The target is a Rho termination factor N-terminal domain-containing protein from Jeotgalibaca, and the sequence used may represent one domain of it. The site centres on a long helix whose leucines and isoleucines form a nonpolar stripe bordered by glutamates and glutamines.

Target sequence: MRYENTKTGAVIDSPFPIKGELWVPIDNPNQEVTDLSEQELRSLVLEQQTKIDELEATIEELNKSLEVAAESINETDGSQEDDEDEIDLQTLTNKQLEDLAKEQGIELTTADKKNKNTLIAAIIAALD

The starting design is an 83-residue minibinder with two helices: SKRERRRKRELLKKMRKIKKILITLFRILKILIRIRNEILEDGLGSDENFKKVIMLVKIIQKLIEMLIKLAKKLKEMLKELNN

Predicted complex (target, then binder):
Amino acid sequence: MRYENTKTGAVIDSPFPIKGELWVPIDNPNQEVTDLSEQELRSLVLEQQTKIDELEATIEELNKSLEVAAESINETDGSQEDDEDEIDLQTLTNKQLEDLAKEQGIELTTADKKNKNTLIAAIIAALD
Amino acid sequence: SKRERRRKRELLKKMRKIKKILITLFRILKILIRIRNEILEDGLGSDENFKKVIMLVKIIQKLIEMLIKLAKKLKEMLKELNN
């Protein structure tokens, strides 16, 4: 974190929060995580956990609302279409996904490794 | 009406696809979080462990952003369905 002394105008970089009335943070949200101290990394992990908890609640609410809407329309889940939407999953590299599967003991075939969507589908199937 | 029921059915199919992607990404996110936490328990004393955690935090952040966008899109489609 970067701080400025309001009395002297000095600027310092601190790996931990400085508390005091003379030190003011010059805070720009760090969008790049490559130069983080351990304390900054742990703080980011806690922030991510908060967002993950919020997402989990949102997903549960959406799932319930979708089921209620589906019953209202009298729609059965007879569709056999699986994951064909490829757009939002392409931000992960195939190597990162393969490394994840290997660490979790998920076996990947040559066909699974052919493209990102097939790789993600294999991971989903292993997790069900 | 028959036309409105068909429109709602088609919209519901799209929403189910988005929901499946959302759930899948969230499960991947949980796996990455578990791996990250295991490395954190081992300690950040080695440079290798420190770099692995930074990489995982970056991937987790991107997944969080994707999940937020998908959840928002699904909320908007749900409002359209109920309209």

Binding has not been measured, and every structure and outcome described here is a computed prediction.

At the start, binder helix 1 places Leu12 and Met15 against target Leu66, and Phe26 against target Ile52, Glu56 and Ile59. Binder helix 2 follows the same stripe, from Phe50 on target Leu41 to Leu81 on target Ile73. Each mutant is made from the best design so far, the incumbent, and compared with it. Residues belong to the binder unless identified as the target's.

## Mutant 1: K75R, L81F

Late in helix 2, Lys75 rests on target Leu62 and Leu81 on target Ile73. With K75R and L81F, predicted binding improves relative to the starting design. Arg75 forms a salt bridge with target Glu61, Phe81 covers target Ala69 as well as Ile73, and Leu78 reaches target Leu66. Charge pairing and a ring that fills the space over a small alanine could both contribute. Both mutations are carried forward.

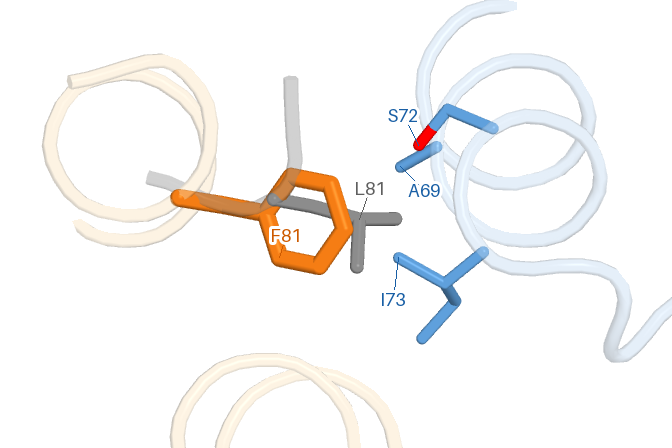
L81F beside target Ala69, Ser72 and Ile73, with the old side chain gray, the new one orange and target residues blue. In every panel, a dashed line is a polar contact in that particular model; the text follows the consensus of the predictions, so the two can differ.

## Mutant 2: K58M, N82F

In helix 2, Lys58 grazes target Val33 and Gln104, while Asn82 has no stable partner. With K58M and N82F, the binder is predicted to bind much as before. Phe82 lies against target Val68 and Ala69, and Met58 makes no lasting contact. Extra packing at the very tip apparently adds little, and the incumbent stays.

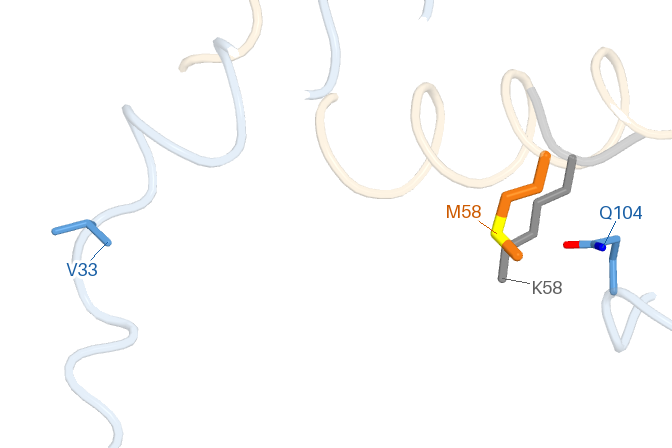
K58M with target Val33 and Gln104.

## Mutant 3: K14R, L25N, M66I

In helix 1, Lys14 is unengaged and Leu25 brushes target Thr93 and Gln96; Met66 in helix 2 rests on target Gln96. Carrying K14R, L25N and M66I, the binder forms a modelled interaction that roughly matches the incumbent's. It shifts, bringing Ile66 onto target Thr91 and Leu29 onto target Ile52, which may simply exchange comparable contacts. None of the mutations is kept.

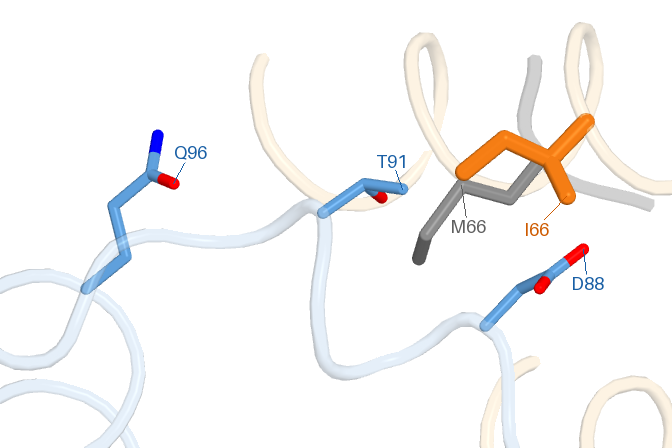
M66I with target Asp88, Thr91 and Gln96.

## Mutant 4: L22A, M66I, F81L

Leu22 in helix 1 skims target Ile59, Met66 meets target Gln96, and Phe81 covers target Ala69 and Ile73. For L22A, M66I and F81L, the prediction is weakened binding relative to the incumbent. The binder moves, Leu81 reaches only target Ile73, neither Ala22 nor Ile66 holds a contact, and the Arg75 salt bridge breaks. Losing the contacts gained in mutant 1 is a plausible cause, although no single mutation is isolated. The set is discarded.

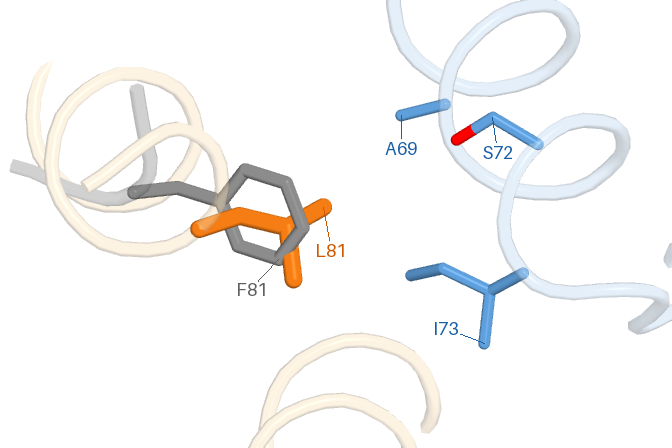
F81L with target Ala69, Ser72 and Ile73.

## Mutant 5: L12Y, K20G, K52D

In helix 1, Leu12 contacts target Leu66 and Ala70, and Lys20 contacts target Glu86 and Leu89. Lys52 in helix 2 lies on target Leu127 and pairs with target Asp128. With L12Y, K20G and K52D, the binder is expected to bind about as avidly as before. In a shifted pose, Tyr12 extends to target Ala69 and Ile73, while Gly20 and Asp52 give up the lysines' contacts. Gains and losses may cancel, and the incumbent stands.

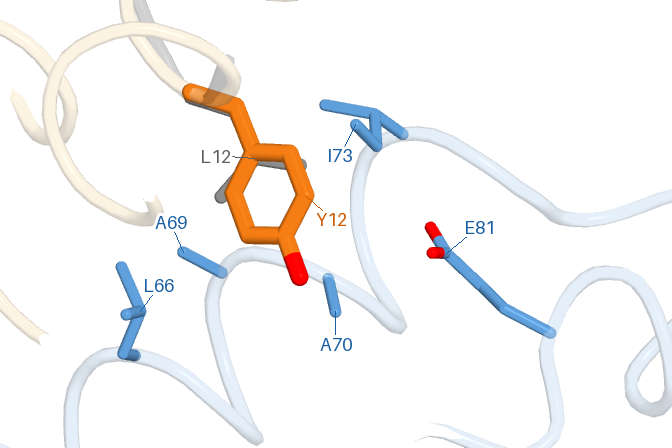
L12Y with target Leu66, Ala69, Ala70 and Ile73, the old binder overlaid on the new pose.

## Mutant 6: M15K, E48Y, L78W

Met15 in helix 1 and Leu78 in helix 2 both press on target Leu66, with Leu78 also touching target Ser65. Glu48 only grazes target Asp128. Carrying M15K, E48Y and L78W, the binder forms a predicted interaction far weaker than the incumbent's. Lys15 still meets target Leu66, but the binder shifts, Trp78 sits on target Ser65 and Ala69, and Leu12 leaves target Leu66. Tyr48 is unengaged. A charge and a bulky ring probably disrupt the nonpolar cluster around this leucine, though their effects cannot be separated. The mutations are dropped.

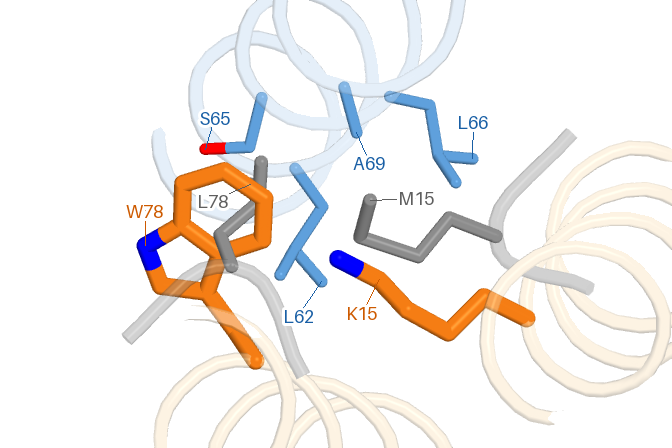
L78W and M15K with target Leu62, Ser65, Leu66 and Ala69.

## Mutant 7: E10R, I33E, K58M

In helix 1, Glu10 has no stable partner and Ile33 touches target Ile52; Lys58 skims target Val33 and Gln104. For E10R, I33E and K58M, computed binding improves relative to the incumbent. Glu33 still touches target Ile52, while Arg10 and Met58 hold no contact. Elsewhere, Phe26, Leu29 and Ile59 gain packing on target Leu55, Ile52 and Ile123, respectively, although Lys30 loses its salt bridge to target Glu56 and Ile68 loosens from target Leu55. The mutated residues' own contacts do not explain the gain, which may be indirect. All three mutations are carried forward.

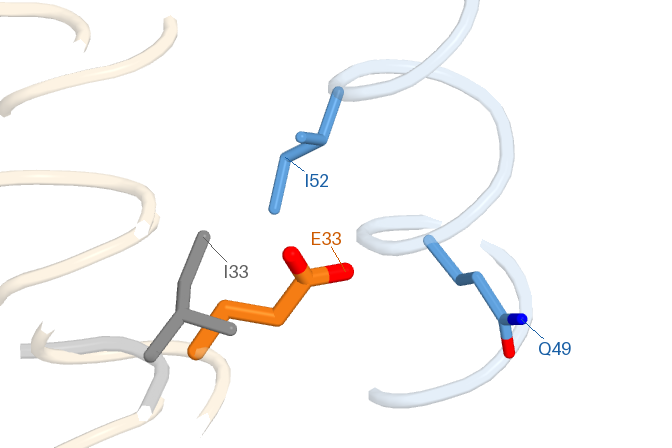
I33E with target Gln49 and Ile52.

## Mutant 8: R5Y, V53A

Arg5, early in helix 1, hydrogen-bonds to the backbone of target Ile73, and Val53 in helix 2 rests on target Leu41. With R5Y and V53A, the modelled binder may well bind just as before. Tyr5 lies on target Ile73 and hydrogen-bonds to target Glu75, perhaps offsetting the shorter reach of Ala53. Neither mutation is retained.

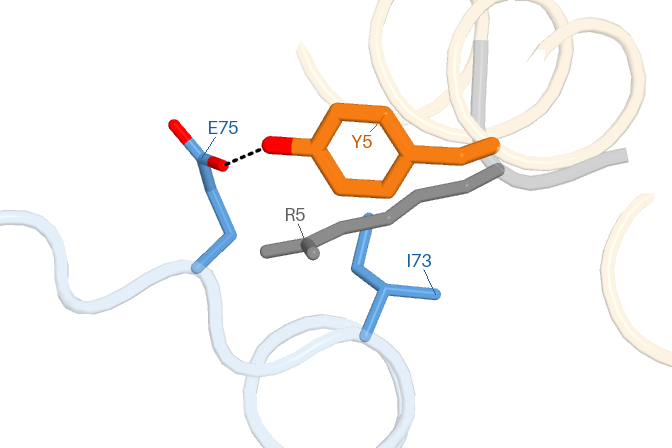
R5Y with target Ile73 and Glu75, the old binder overlaid on the new pose.

## Mutant 9: L25K, V57S, L74M

Leu25 brushes target Thr93. In helix 2, Val57 sits among target Leu41, Leu44 and Gln48, and Leu74 meets target Leu62. Carrying L25K, V57S and L74M, the binder forms a predicted interaction about as strong as the incumbent's. The pose changes, Lys25 is unengaged, and Met74 adds target Leu66. Ser57 loses the valine's packing but keeps the backbone hydrogen bond to target Gln48, which may limit the cost. The incumbent stays.

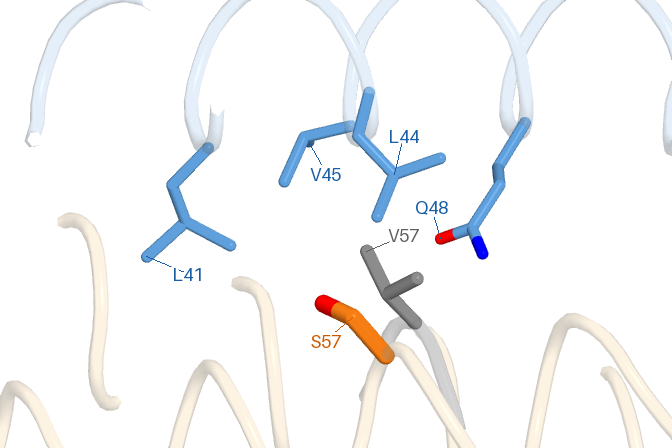
V57S with target Leu41, Leu44, Val45 and Gln48.

## Mutant 10: E38R, E48R, I54R

Glu38 in helix 1 is unengaged; in helix 2, Glu48 grazes target Asp128 and Ile54 contacts target Thr34 and Leu41. For E38R, E48R and I54R, predicted binding is essentially unchanged. Arg48 hydrogen-bonds to the backbone of target Asp128, and Arg54 retains target Leu41. None of the new arginines forms a salt bridge, suggesting that positive charge alone is insufficient even against this acidic target. They are not kept.

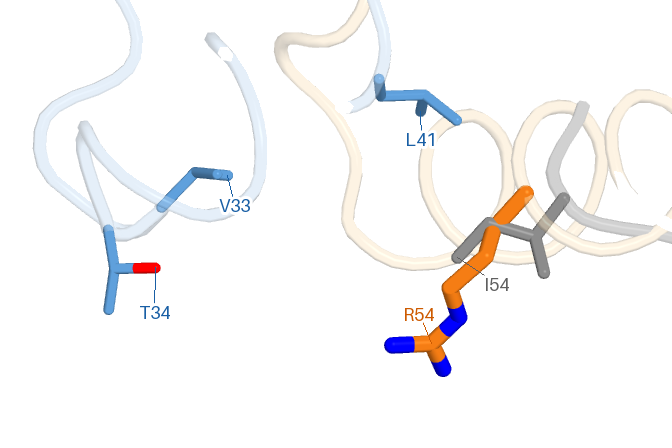
I54R with target Val33, Thr34 and Leu41.

## Mutant 11: I23M, V57S

Ile23 in helix 1 skims target Ile59, and Val57 contacts target Leu41, Leu44 and Gln48. With I23M and V57S, the binder is expected to bind much as before. Met23 remains marginal, Ser57 keeps only the backbone hydrogen bond, and Lys19 loses its hydrogen bond to target Asn63. These losses appear tolerable, but the incumbent stands.

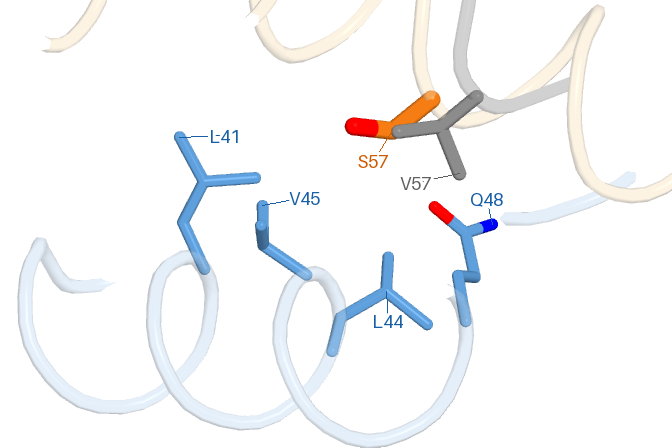
V57S beside target Leu41, Leu44, Val45 and Gln48.

## Mutant 12: I21M, V57S

Ile21 in helix 1 rests on target Leu89, outside the long helix that Val57 contacts. Carrying I21M and V57S, the binder forms a computed interaction comparable to the incumbent's. Both positions lose their packing, and the Ser57 backbone still bonds to target Gln48. Neither original side chain seems essential, and neither mutation is adopted.

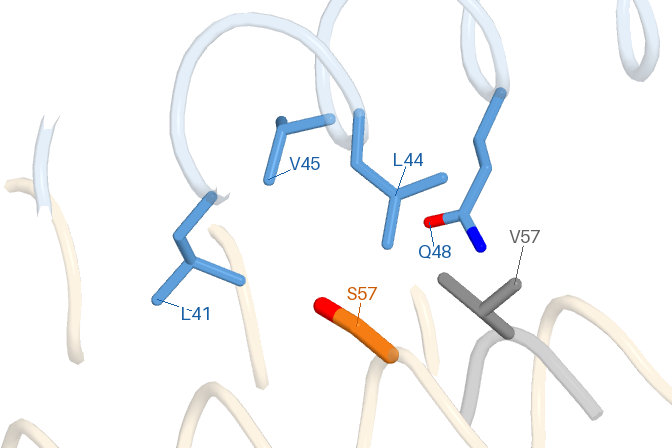
V57S near target Leu41, Leu44, Val45 and Gln48.

## Mutant 13: V57S, M66I

Val57 lies against target Leu41, Leu44 and Gln48, and Met66 against target Gln96. For V57S and M66I, modelled binding is about level with the incumbent, which stays. Ser57 again preserves the backbone bond, and Ile66 has no stable partner. This tolerance of M66I points toward F81L or L22A as the likelier liability in mutant 4.

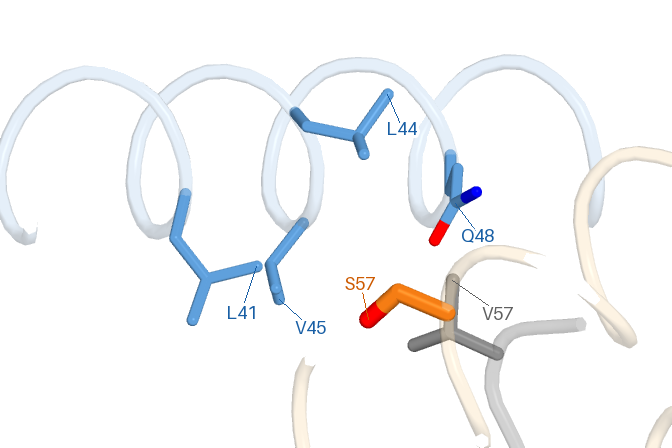
V57S alongside target Leu41, Leu44, Val45 and Gln48.

## Mutant 14: F26M, L70V

Phe26 spans target Ile52, Leu55, Glu56 and Ile59, whereas Leu70 in helix 2 is unengaged. With F26M and L70V, the binder is predicted to bind about as avidly as before. Met26 keeps all but target Ile52, and Lys30 regains its salt bridge to target Glu56. A long nonpolar side chain can apparently stand in for the ring. The incumbent is retained.

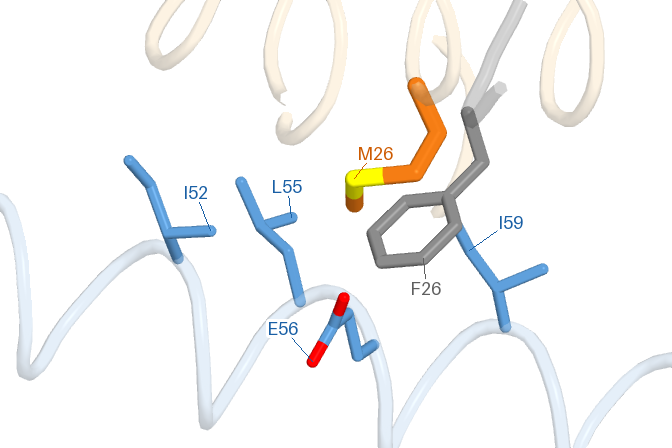
F26M with target Ile52, Leu55, Glu56 and Ile59.

## Mutant 15: L22M, I68T, N82F

Leu22 lightly touches target Ile59 and Leu62, Ile68 grazes target Leu55, and Asn82 has no partner. Carrying L22M, I68T and N82F, the binder forms a predicted interaction that roughly matches the incumbent's. Met22 settles on target Ile59 and Phe82 on target Val68 and Ala69, while Thr68 stays marginal. Contacts lost elsewhere, including the Arg5 hydrogen bond, may offset these gains. The set is not kept.

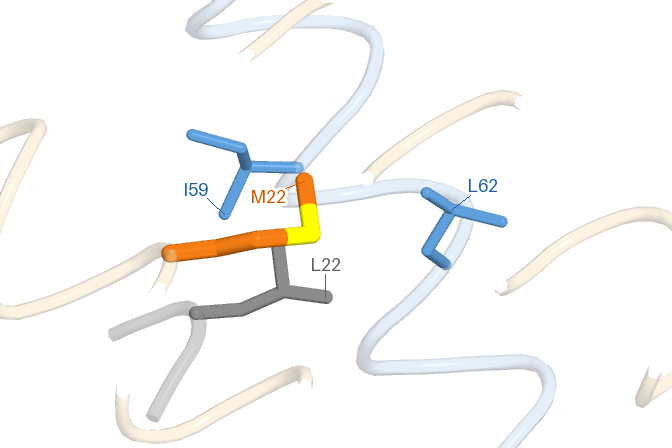
L22M with target Ile59 and Leu62.

## Mutant 16: K17R, M58T

Lys17 in helix 1 leans on target Asp85, and Met58 holds no contact. For K17R and M58T, computed binding is essentially unchanged. The binder shifts and Arg17 forms a salt bridge with target Glu86, while Thr58 remains unengaged. An ion pair at the periphery may gain little in competition with water. The incumbent stays.

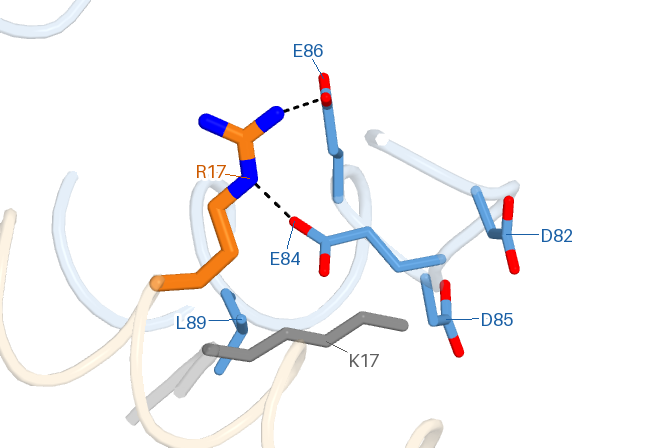
K17R with target Asp82, Glu84, Asp85, Glu86 and Leu89.

## Mutant 17: R5T, I60V, L67F

Arg5 bonds to the backbone of target Ile73; midway along helix 2, Ile60 contacts target Gln48 and Leu67 contacts target Leu55. With R5T, I60V and L67F, the modelled binder may well bind as before. Val60 keeps its partner, and Phe67 extends to target Thr58 and Ile59. Thr5 lacks the hydrogen bond, however, and Ile64 leaves target Leu55, so contact seems merely redistributed. None of the mutations is adopted.

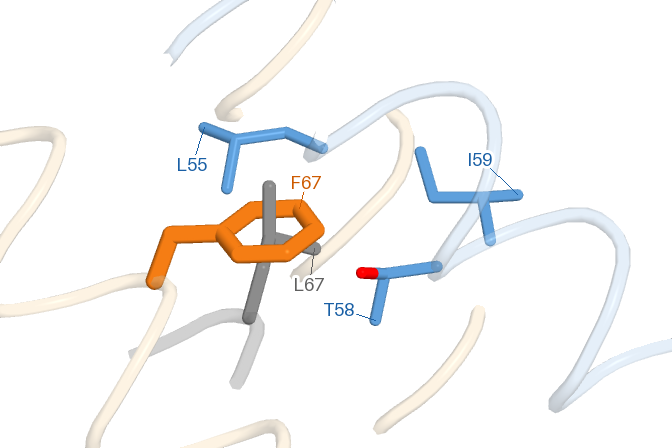
L67F with target Leu55, Thr58 and Ile59.

## Mutant 18: K20E, L56D, Q61N

Lys20 has no stable contact in this incumbent. In helix 2, Leu56 rests on target Leu127 and Gln61 hydrogen-bonds to target Gln48. Carrying K20E, L56D and Q61N, the binder forms a predicted interaction weaker than the incumbent's. In the altered pose, Glu20 and Asp56 are unengaged, Asn61 bonds to target Lys51 instead, and Leu12 and Phe26 lose target Leu66 and Ile52, respectively. Lost nonpolar packing, a redirected hydrogen bond and added negative charge against an acidic target could each contribute. The set is discarded.

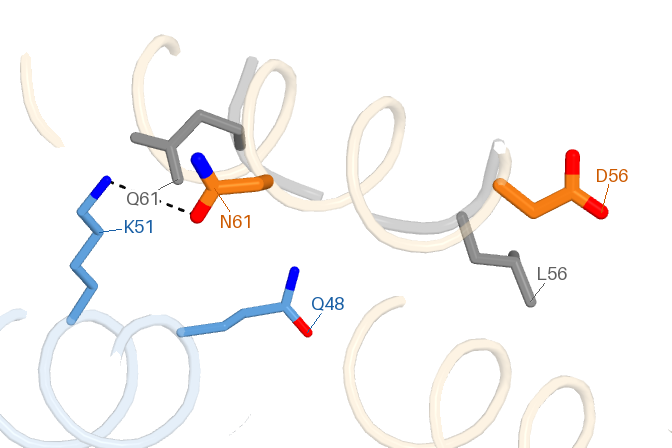
Q61N and L56D with target Gln48 and Lys51, the old binder overlaid on the new pose.

## Mutant 19: R16L, L25T

In helix 1, Arg16 skims target Leu66, Ala70, Glu75 and Ser79, and Leu25 brushes target Thr93. For R16L and L25T, predicted binding is about the same as the incumbent's. The binder shifts and neither new side chain holds a contact, suggesting that both positions are peripheral. Neither mutation is kept.

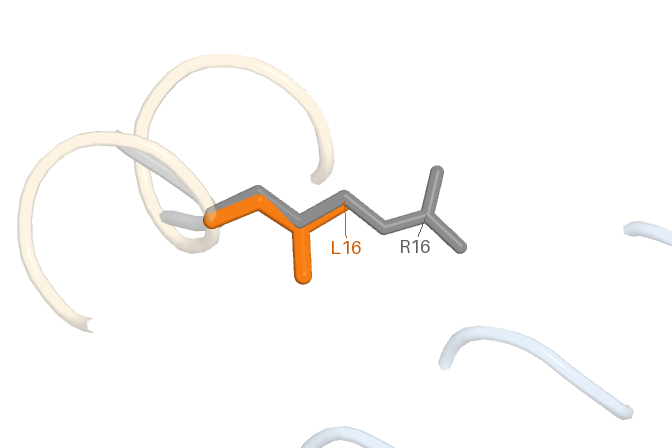
R16L, the old binder overlaid on the new pose, with no target residue close enough to draw.

## The final design and what the target favors

The best design overall is mutant 7, which carries E10R, I33E, K58M, K75R and L81F. It is predicted to bind better than the start, and its interface is modelled with confidence.

Final sequence: SKRERRRKRRLLKKMRKIKKILITLFRILKILERIRNEILEDGLGSDENFKKVIMLVMIIQKLIEMLIKLAKKLREMLKEFNN

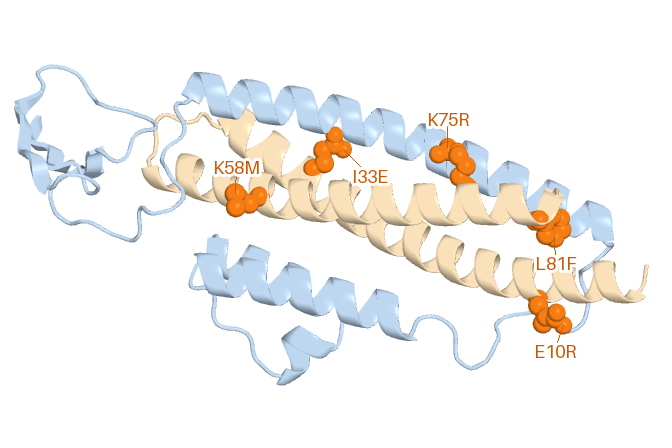
The final complex, with the target pale blue, the binder pale orange and side chains that differ from the start as orange spheres.

The predictions favor nonpolar coverage along the target's long helix. Phe50 and its neighbours cover target Leu41; Phe26, Leu29, Ile64 and Leu67 cover the stretch from target Ile52 to Ile59; and Leu12, Met15 and Leu78 enclose target Leu66. Met55, Leu56 and Ile59 add a second patch on target Leu100, Ile123 and Leu127. Polar side chains complete the interface, with Arg36 and Gln61 hydrogen-bonding to target Gln48. Arg75, paired with target Glu61, is favored together with an aromatic Phe81 over target Ala69 and Ile73. The roles of unmutated positions, such as 36, 50 and 64, rest on modelled contacts alone.

In the combinations tried, the predictions tolerate Tyr12, Met26, Ser57 and Phe67, but show no net reward for extra contacts from Arg17, Arg48 or Phe82. They disfavor combining a charge at position 15 with tryptophan at 78, shrinking positions 22 and 81 together, and placing acids at 20 and 56 while shortening Gln61. Each of these warnings comes from a group of mutations, and the strongest concerns the nonpolar cluster around target Leu66.